# Reading an antibody interface on a Dickeya peptidylprolyl isomerase

The target is a peptidylprolyl isomerase from Dickeya: MANTAAALHILVDTEQQATDILAQLEKGADFQQLAKKHSTCPSKRNGGDLGEFRKGDMVPDFDKAVFSCELLKPFGPVKTQFGYHIIKVLYRN

The starting antibody Fv, with heavy (HC) and light (LC) chains each numbered sequentially, is: VH: QVQLVQSGAEVKKPGASVKVSCKAFGYIFDVYLIHWVRQAPGQGLEWVGWINPFRGETKYAQKFQGRVTMTRDTSISTAYMELSRLRSDDTAVYYCARVKGPLSLSILAVWGQGTMVTVSS VL: DIQMTQSPSSVSASVGDRVTIACRASQDIGNELNWYQQRPGKAPQLLIYAADRLESGVPSRFSGSGSGTDFTLTINSLQPEDFATYYCQQGYSLPVTFGGGTKLEIK

Predicted starting complex, target first:
Amino acid sequence: MANTAAALHILVDTEQQATDILAQLEKGADFQQLAKKHSTCPSKRNGGDLGEFRKGDMVPDFDKAVFSCELLKPFGPVKTQFGYHIIKVLYRN
Amino acid sequence: QVQLVQSGAEVKKPGASVKVSCKAFGYIFDVYLIHWVRQAPGQGLEWVGWINPFRGETKYAQKFQGRVTMTRDTSISTAYMELSRLRSDDTAVYYCARVKGPLSLSILAVWGQGTMVTVSS
Amino acid sequence: DIQMTQSPSSVSASVGDRVTIACRASQDIGNELNWYQQRPGKAPQLLIYAADRLESGVPSRFSGSGSGTDFTLTINSLQPEDFATYYCQQGYSLPVTFGGGTKLEIK
Repeated sequence: MANTAAALHILVDTEQQATDILAQLEKGADFQQLAKKHSTCPSKRNGGDLGEFRKGDMVPDFDKAVFSCELLKPFGPVKTQFGYHIIKVLYRN
Repeated sequence: QVQLVQSGAEVKKPGASVKVSCKAFGYIFDVYLIHWVRQAPGQGLEWVGWINPFRGETKYAQKFQGRVTMTRDTSISTAYMELSRLRSDDTAVYYCARVKGPLSLSILAVWGQGTMVTVSS
Repeated sequence: DIQMTQSPSSVSASVGDRVTIACRASQDIGNELNWYQQRPGKAPQLLIYAADRLESGVPSRFSGSGSGTDFTLTINSLQPEDFATYYCQQGYSLPVTFGGGTKLEIK
């Protein structure tokens, strides 16, 4: 089983905002540009890049999504106490 | 390396206010939540609340709602907790603590040294 | 609020002993349980997070187990520096809550 992952994410305050962003991603919009424009997380400065982290470092529903979803495909919305996430896992090790 | 350094001990009278500071070193300050936890002499740990330094969002334990204010100054990487209308049972060591990761909510990985607040008549 | 119950409240043990500390949550918290060590006069330090993950720099004689409501901290081959109070803490929901602590005394 994978123990580490690297991911991008976009954090927004509402489910509707996340759904709208997912629709744009399905039409080919650039993930990192949408993160810079819309995300409420400091990772927006680097296009949503969270770097590499270990399983268990982040809140559980985020962690679960990162270690189960399809690589390189935007996944969401994922609800956490931070808000609504759209996640793109780059790799798992 | 990663370190939280708190302001010094305070002695206050009932009814006064106290503001404790927590200065962060060795990491990008607004990336991680900061929690405040207190410990009365000889007692266990009690959660006071947290602040997200990025936008200043806060959550407080119900018993402190209306008496506590958590703020930050990102330009000097410093978080603050202010407790008003002090009572003798607010006597405690107050800790700030940083979470483990950017999306960690409550894994308290880095702790300040604590600030003793004594409330006595 | 989620109540965290630790047992025992104190324990005396000898260097080299195996010590087990229990923590019970009042509801299912998945694996969102953390353990802290607090030496006298010092701030707490994170030992274990997510029930069984050892924090960096923590000796391998410490381990955690459990999920749901019942959790255990184990210290294999107790050392003199392990004299401290140990706290469990749930991170599942607000307010964050701690167990009452277990004071470990070394004979």

All structures and effects on binding described here come from computation, not experiment.

## The heavy-chain loops

Judge the HC F54N+G101F variant against the starting design: does predicted binding to the target drop? Yes, it drops steeply.

HC F54, in CDR-H2, lays its ring against target T40, C41 and P42, while HC G101, in CDR-H3, only grazes target D57 and M58. The variant has no reliable modelled pose, so its contacts are unknown. Asparagine may give up useful nonpolar surface, and phenylalanine may crowd the glycine's position, but this trial cannot separate the two. The starting design remains the template, the best design so far on which each trial is built.

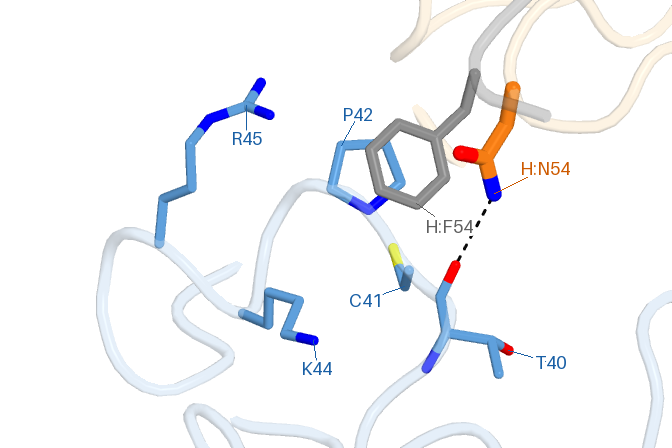
HC F54N is shown with the old side chain in gray, the new one in orange, and target T40, C41, P42, K44 and R45 in blue. Throughout, dashed lines are the polar contacts of just the one model drawn; a bond that most other predictions lack is treated as absent in the text.

How would HC L105N change the interaction with the target? It is predicted to weaken it greatly.

This CDR-H3 leucine rests against Q81 in a target loop. Asparagine is similar in size and might seem a natural partner for glutamine, yet the variant cannot be placed on the target with confidence. A buried amide needs well-aligned hydrogen bonds to repay the loss of water, so leucine's nonpolar surface is probably the better match.

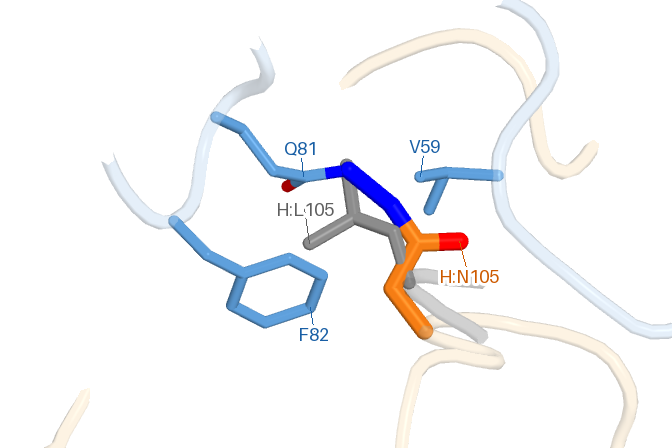
HC L105N is shown near target V59, Q81 and F82.

Is the HC L105K variant going to bind the target worse? Yes, the prediction is far worse.

Lysine has a hydrocarbon stem that could in principle replace leucine against target Q81, but no dependable pose emerges. Its charged tip may be unwelcome near target V59 and F82. Together with the asparagine result, this suggests a preference for a nonpolar side chain, and the template keeps leucine.

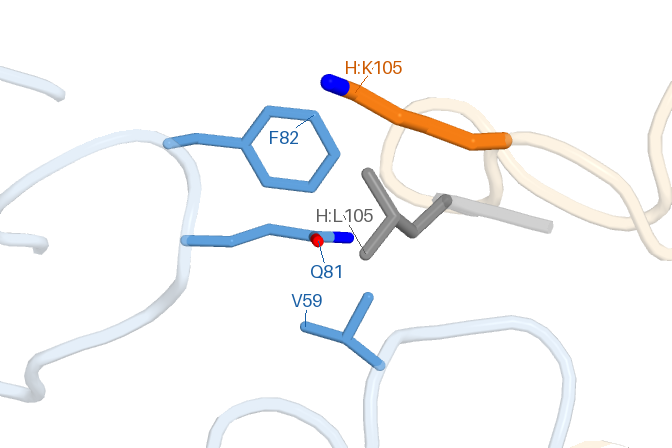
HC L105K is shown near target V59, Q81 and F82.

## The light chain and the polar contacts

Judge the LC N31S variant: does predicted binding drop? No, it climbs.

Neither asparagine nor serine at this CDR-L1 position keeps up a contact with the target. The new contact appears on the other chain, where HC V31 in CDR-H1 now sits against target P42. A small shift in how the antibody is seated could be responsible, but the local contacts do not explain the gain. LC N31S joins the template.

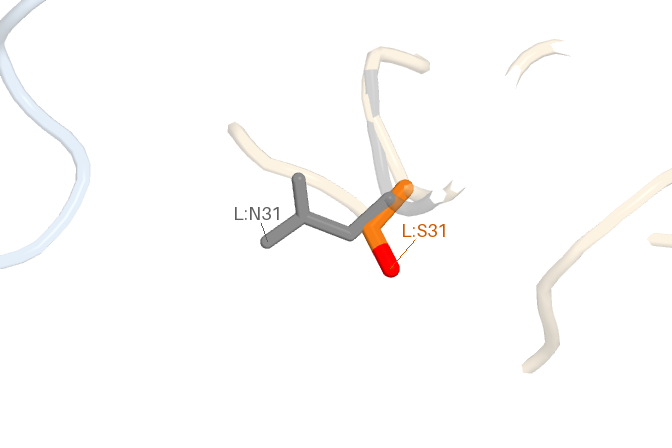
LC N31S is shown with no target residue close enough to draw.

How would HC I107N + LC Y49S change the interaction? By the prediction, it likely wouldn't change it much.

LC Y49, a framework residue, lies against target G56 and hydrogen-bonds to target D57, and the shorter serine loses both contacts. Meanwhile, HC I107 in CDR-H3, which only brushes those residues, becomes an asparagine that hydrogen-bonds to the D57 backbone. HC K100 also gains a salt bridge with target D57. Gains and losses around this loop appear to cancel, and neither mutation is carried forward.

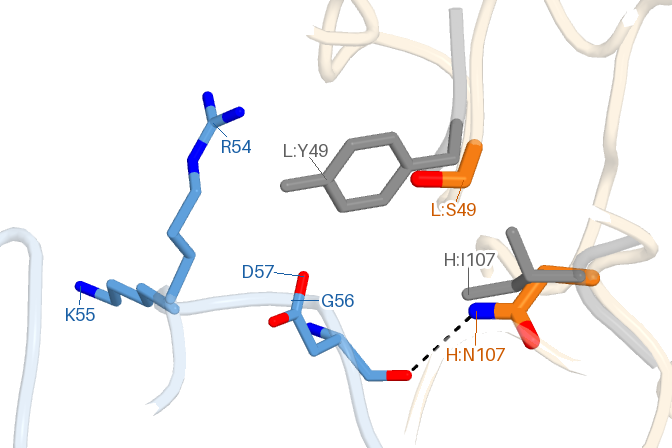
LC Y49S and HC I107N are shown with target R54, K55, G56 and D57.

Is the HC R55G + LC R53S variant going to bind the target worse? Yes, it is expected to bind much worse.

HC R55, in CDR-H2, forms a salt bridge with target D13. LC R53, in CDR-L2, has more mixed surroundings: it hydrogen-bonds to target N3 and the backbone of target K55, and leans on K55, but it also lies near the like charge of target R54. With both arginines replaced, the pose becomes uncertain. Losing the salt bridge is a plausible cause, although the paired mutations leave the blame unassigned. The template is unchanged.

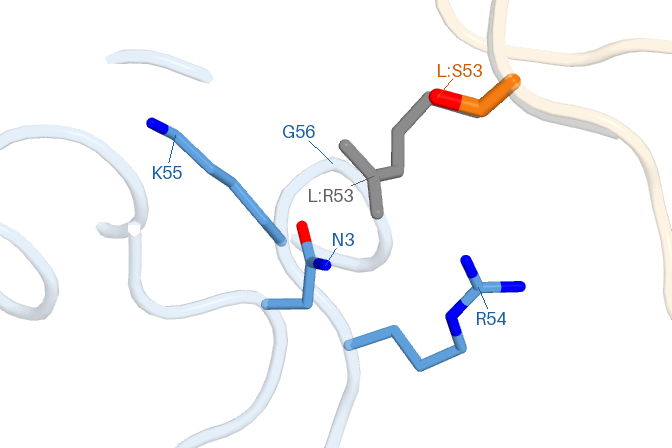
LC R53S is laid onto the earlier design's pose, beside target N3, R54, K55 and G56.

## CDR-H3 and its flanking loops

Judge the HC R55K+G101H variant: does computed binding fall? Yes, it falls.

Lysine keeps the positive charge at HC 55 but only skims target D13 and T40, and the salt bridge is gone. Arginine's longer reach and forked tip probably matter for that pairing. Histidine at HC 101 presses against target D57 and M58, which glycine hardly reaches. Next door, HC P102 loses its contacts with target L50 and M58, while HC L103 picks up L50. Either the lost salt bridge or the rearranged loop could outweigh the new packing, and neither mutation is kept.

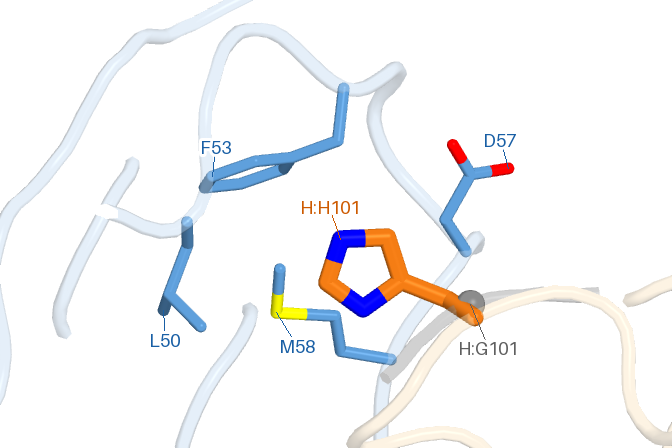
HC G101H is shown with target L50, F53, D57 and M58.

What would HC S104M do to the interaction? It is predicted to weaken it severely.

HC S104, in CDR-H3, hydrogen-bonds to the backbone of target D57. Methionine has no hydroxyl and needs considerably more room, and the variant yields no trustworthy pose. The likely lesson is that a small polar residue suits this close approach to the target's main chain, so serine stays.

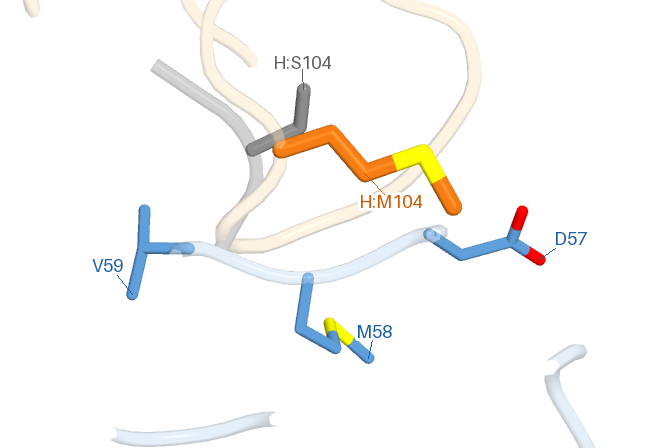
HC S104M is shown with target D57, M58 and V59.

Is the HC L103F variant going to bind the target worse? Yes, its modelled binding is far worse.

HC L103, in CDR-H3, fits into a largely hydrophobic pocket formed by target H9 and H85 on strands, F62 on a helix, and M58 and F82 on loops. Its backbone also hydrogen-bonds to that of target V59. Phenylalanine preserves the hydrophobic character, yet the variant has no well-defined placement. The pocket appears to select for shape, and a larger, flat ring may not fit where the branched leucine does. The template keeps leucine.

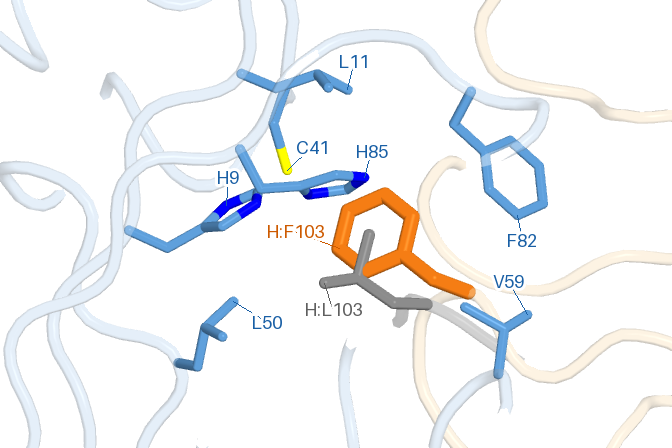
HC L103F is shown among target H9, L11, C41, L50, V59, F82 and H85.

Judge the HC D30P variant: does predicted binding drop? Yes, and by a wide margin.

HC D30, in CDR-H1, makes a salt bridge with R45 on a target helix. Proline removes the negative charge and also restricts the backbone, and the resulting complex is too uncertain to read. Either effect could account for the loss, and aspartate is retained.

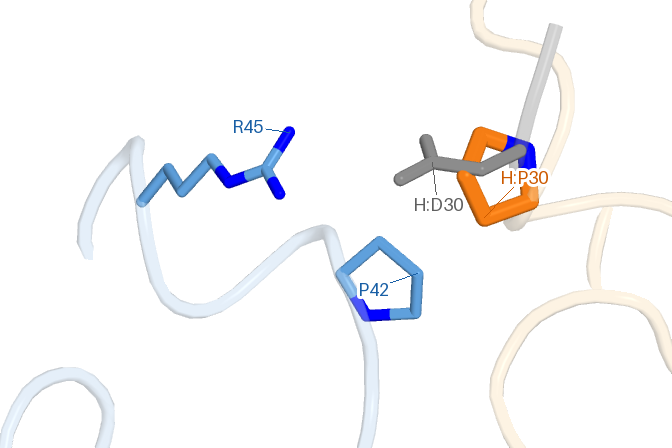
HC D30P is shown with target P42 and R45.

How would HC G101N+L103H change the interaction? It would be expected to weaken it drastically.

In the template, HC G101 sits lightly beside target D57 and M58, and HC L103 fills the pocket. The variant finds no convincing pose. Histidine brings a polar ring to a site that seems to favor an aliphatic side chain, which agrees with the phenylalanine result. The asparagine may contribute too, since neither mutation is tested alone. Both are left behind.

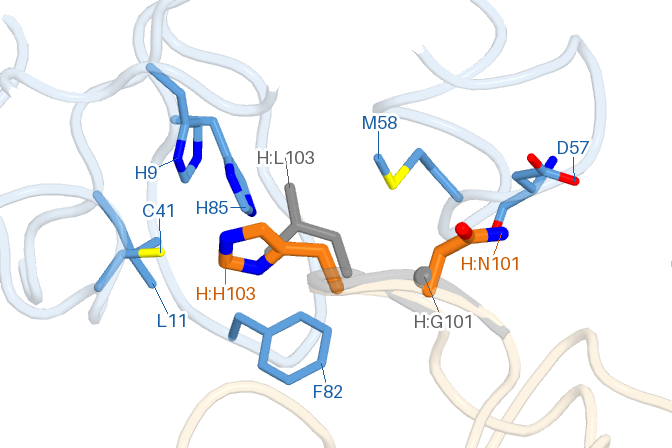
HC L103H and HC G101N are shown with target H9, L11, C41, D57, M58, F82 and H85.

Is the HC L105W variant going to bind the target worse? Yes, it is predicted to be worse.

In the current template, HC L105 makes only glancing contact with target V59 and Q81. Tryptophan settles against target Q81 and F82, so the contacts alone do not explain the decline, though its bulk may strain the loop. The loss is smaller than those seen with asparagine and lysine, which fits a preference for a nonpolar residue of moderate size. Leucine stays.

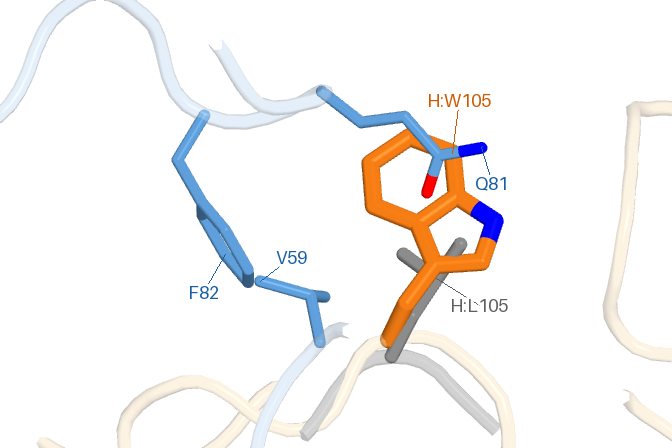
HC L105W is shown near target V59, Q81 and F82.

Judge the HC F54V variant: does modelled binding drop? Yes, it drops sharply.

Valine is hydrophobic, but it is probably too short to cover target T40, C41 and P42 as the CDR-H2 phenylalanine does, and no reliable pose results. Unlike the earlier F54N+G101F pair, this trial isolates HC 54 and shows that replacing the ring can be enough for a large predicted loss. The template keeps phenylalanine.

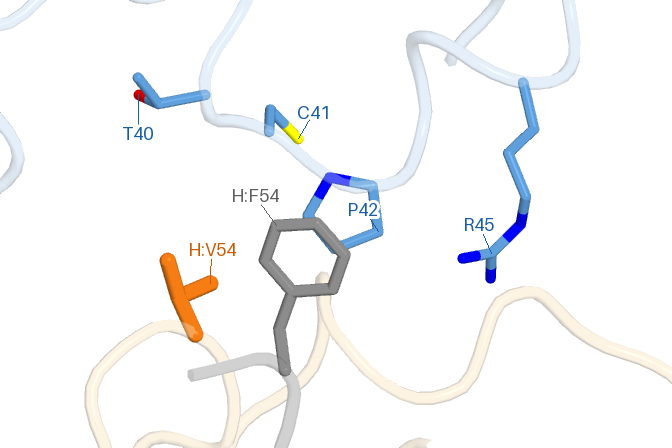
HC F54V is shown with target T40, C41, P42 and R45.

How would HC L103G change the interaction? It is computed to weaken it greatly.

Glycine could in principle keep the backbone hydrogen bond to target V59, but it has no side chain to offer target H9, M58, F62, F82 and H85. The variant's placement is doubtful, presumably because the pocket is left empty and the loop is more flexible. Leucine outperforms both the rings and the bare backbone, and it remains.

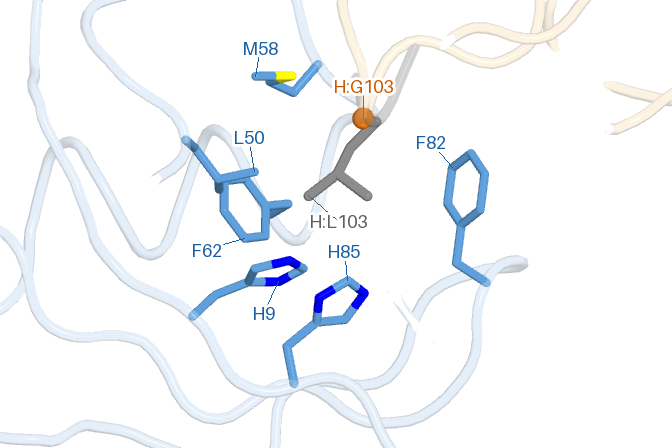
HC L103G is laid onto the earlier design's pose, among target H9, L50, M58, F62, F82 and H85.

## The target's R54 to M58 segment

Is the HC G101A + LC R53Q variant going to bind the target worse? No, it is predicted to bind better.

Alanine's methyl group turns the faint contact at HC 101 into packing against target D57 and M58, with far less bulk than histidine needs to reach the same residues. Glutamine at LC 53 gives up the hydrogen bonds to target N3 and K55 and now only grazes K55, but it also removes a positive charge from beside target R54. Closer packing, reduced repulsion or both may explain the gain, and neither mutation can be credited alone. Both join the template.

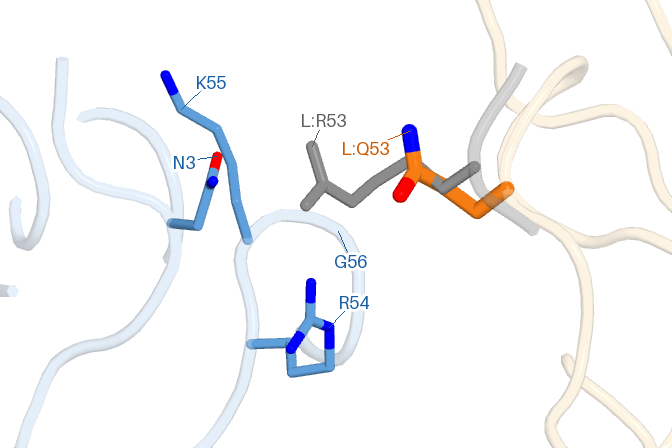
LC R53Q is shown with target N3, R54, K55 and G56.

## The whole interface

The best design overall carries HC G101A + LC N31S + LC R53Q. Its modelled interface is confident, and it is predicted to bind far better than the starting design.

Its sequence is: VH: QVQLVQSGAEVKKPGASVKVSCKAFGYIFDVYLIHWVRQAPGQGLEWVGWINPFRGETKYAQKFQGRVTMTRDTSISTAYMELSRLRSDDTAVYYCARVKAPLSLSILAVWGQGTMVTVSS VL: DIQMTQSPSSVSASVGDRVTIACRASQDIGSELNWYQQRPGKAPQLLIYAADQLESGVPSRFSGSGSGTDFTLTINSLQPEDFATYYCQQGYSLPVTFGGGTKLEIK

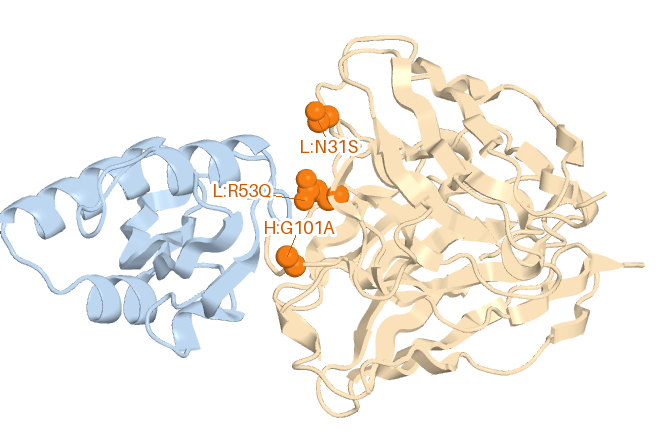
The whole final complex is shown with the target in pale blue, the binder in pale orange, and the side chains that differ from the start as orange spheres.

Against this target, the predictions favor a closely fitted CDR-H3. They call for leucine at HC 103 in the hydrophobic pocket, a small hydrogen-bonding serine at HC 104 beside the target D57 backbone, and a medium-sized nonpolar leucine at HC 105 by target Q81. On the neighboring loops, they favor an aromatic ring at HC 54 over target T40 to P42 and aspartate at HC 30 opposite target R45. Arginine at HC 55, opposite target D13, also appears preferred, though that evidence comes only from paired mutations.

The room for change lies mostly along target R54 to M58. Here the predictions favor alanine at HC 101 together with neutral glutamine at LC 53, and they tolerate serine in place of LC Y49 when HC 107 becomes asparagine. Serine at LC 31 is favored without a steady contact of its own. The predictions argue against putting a ring in the leucine pocket or emptying it, shrinking HC 54, placing methionine at HC 104, making HC 105 polar or bulky, and giving up the salt bridges to target R45 and D13.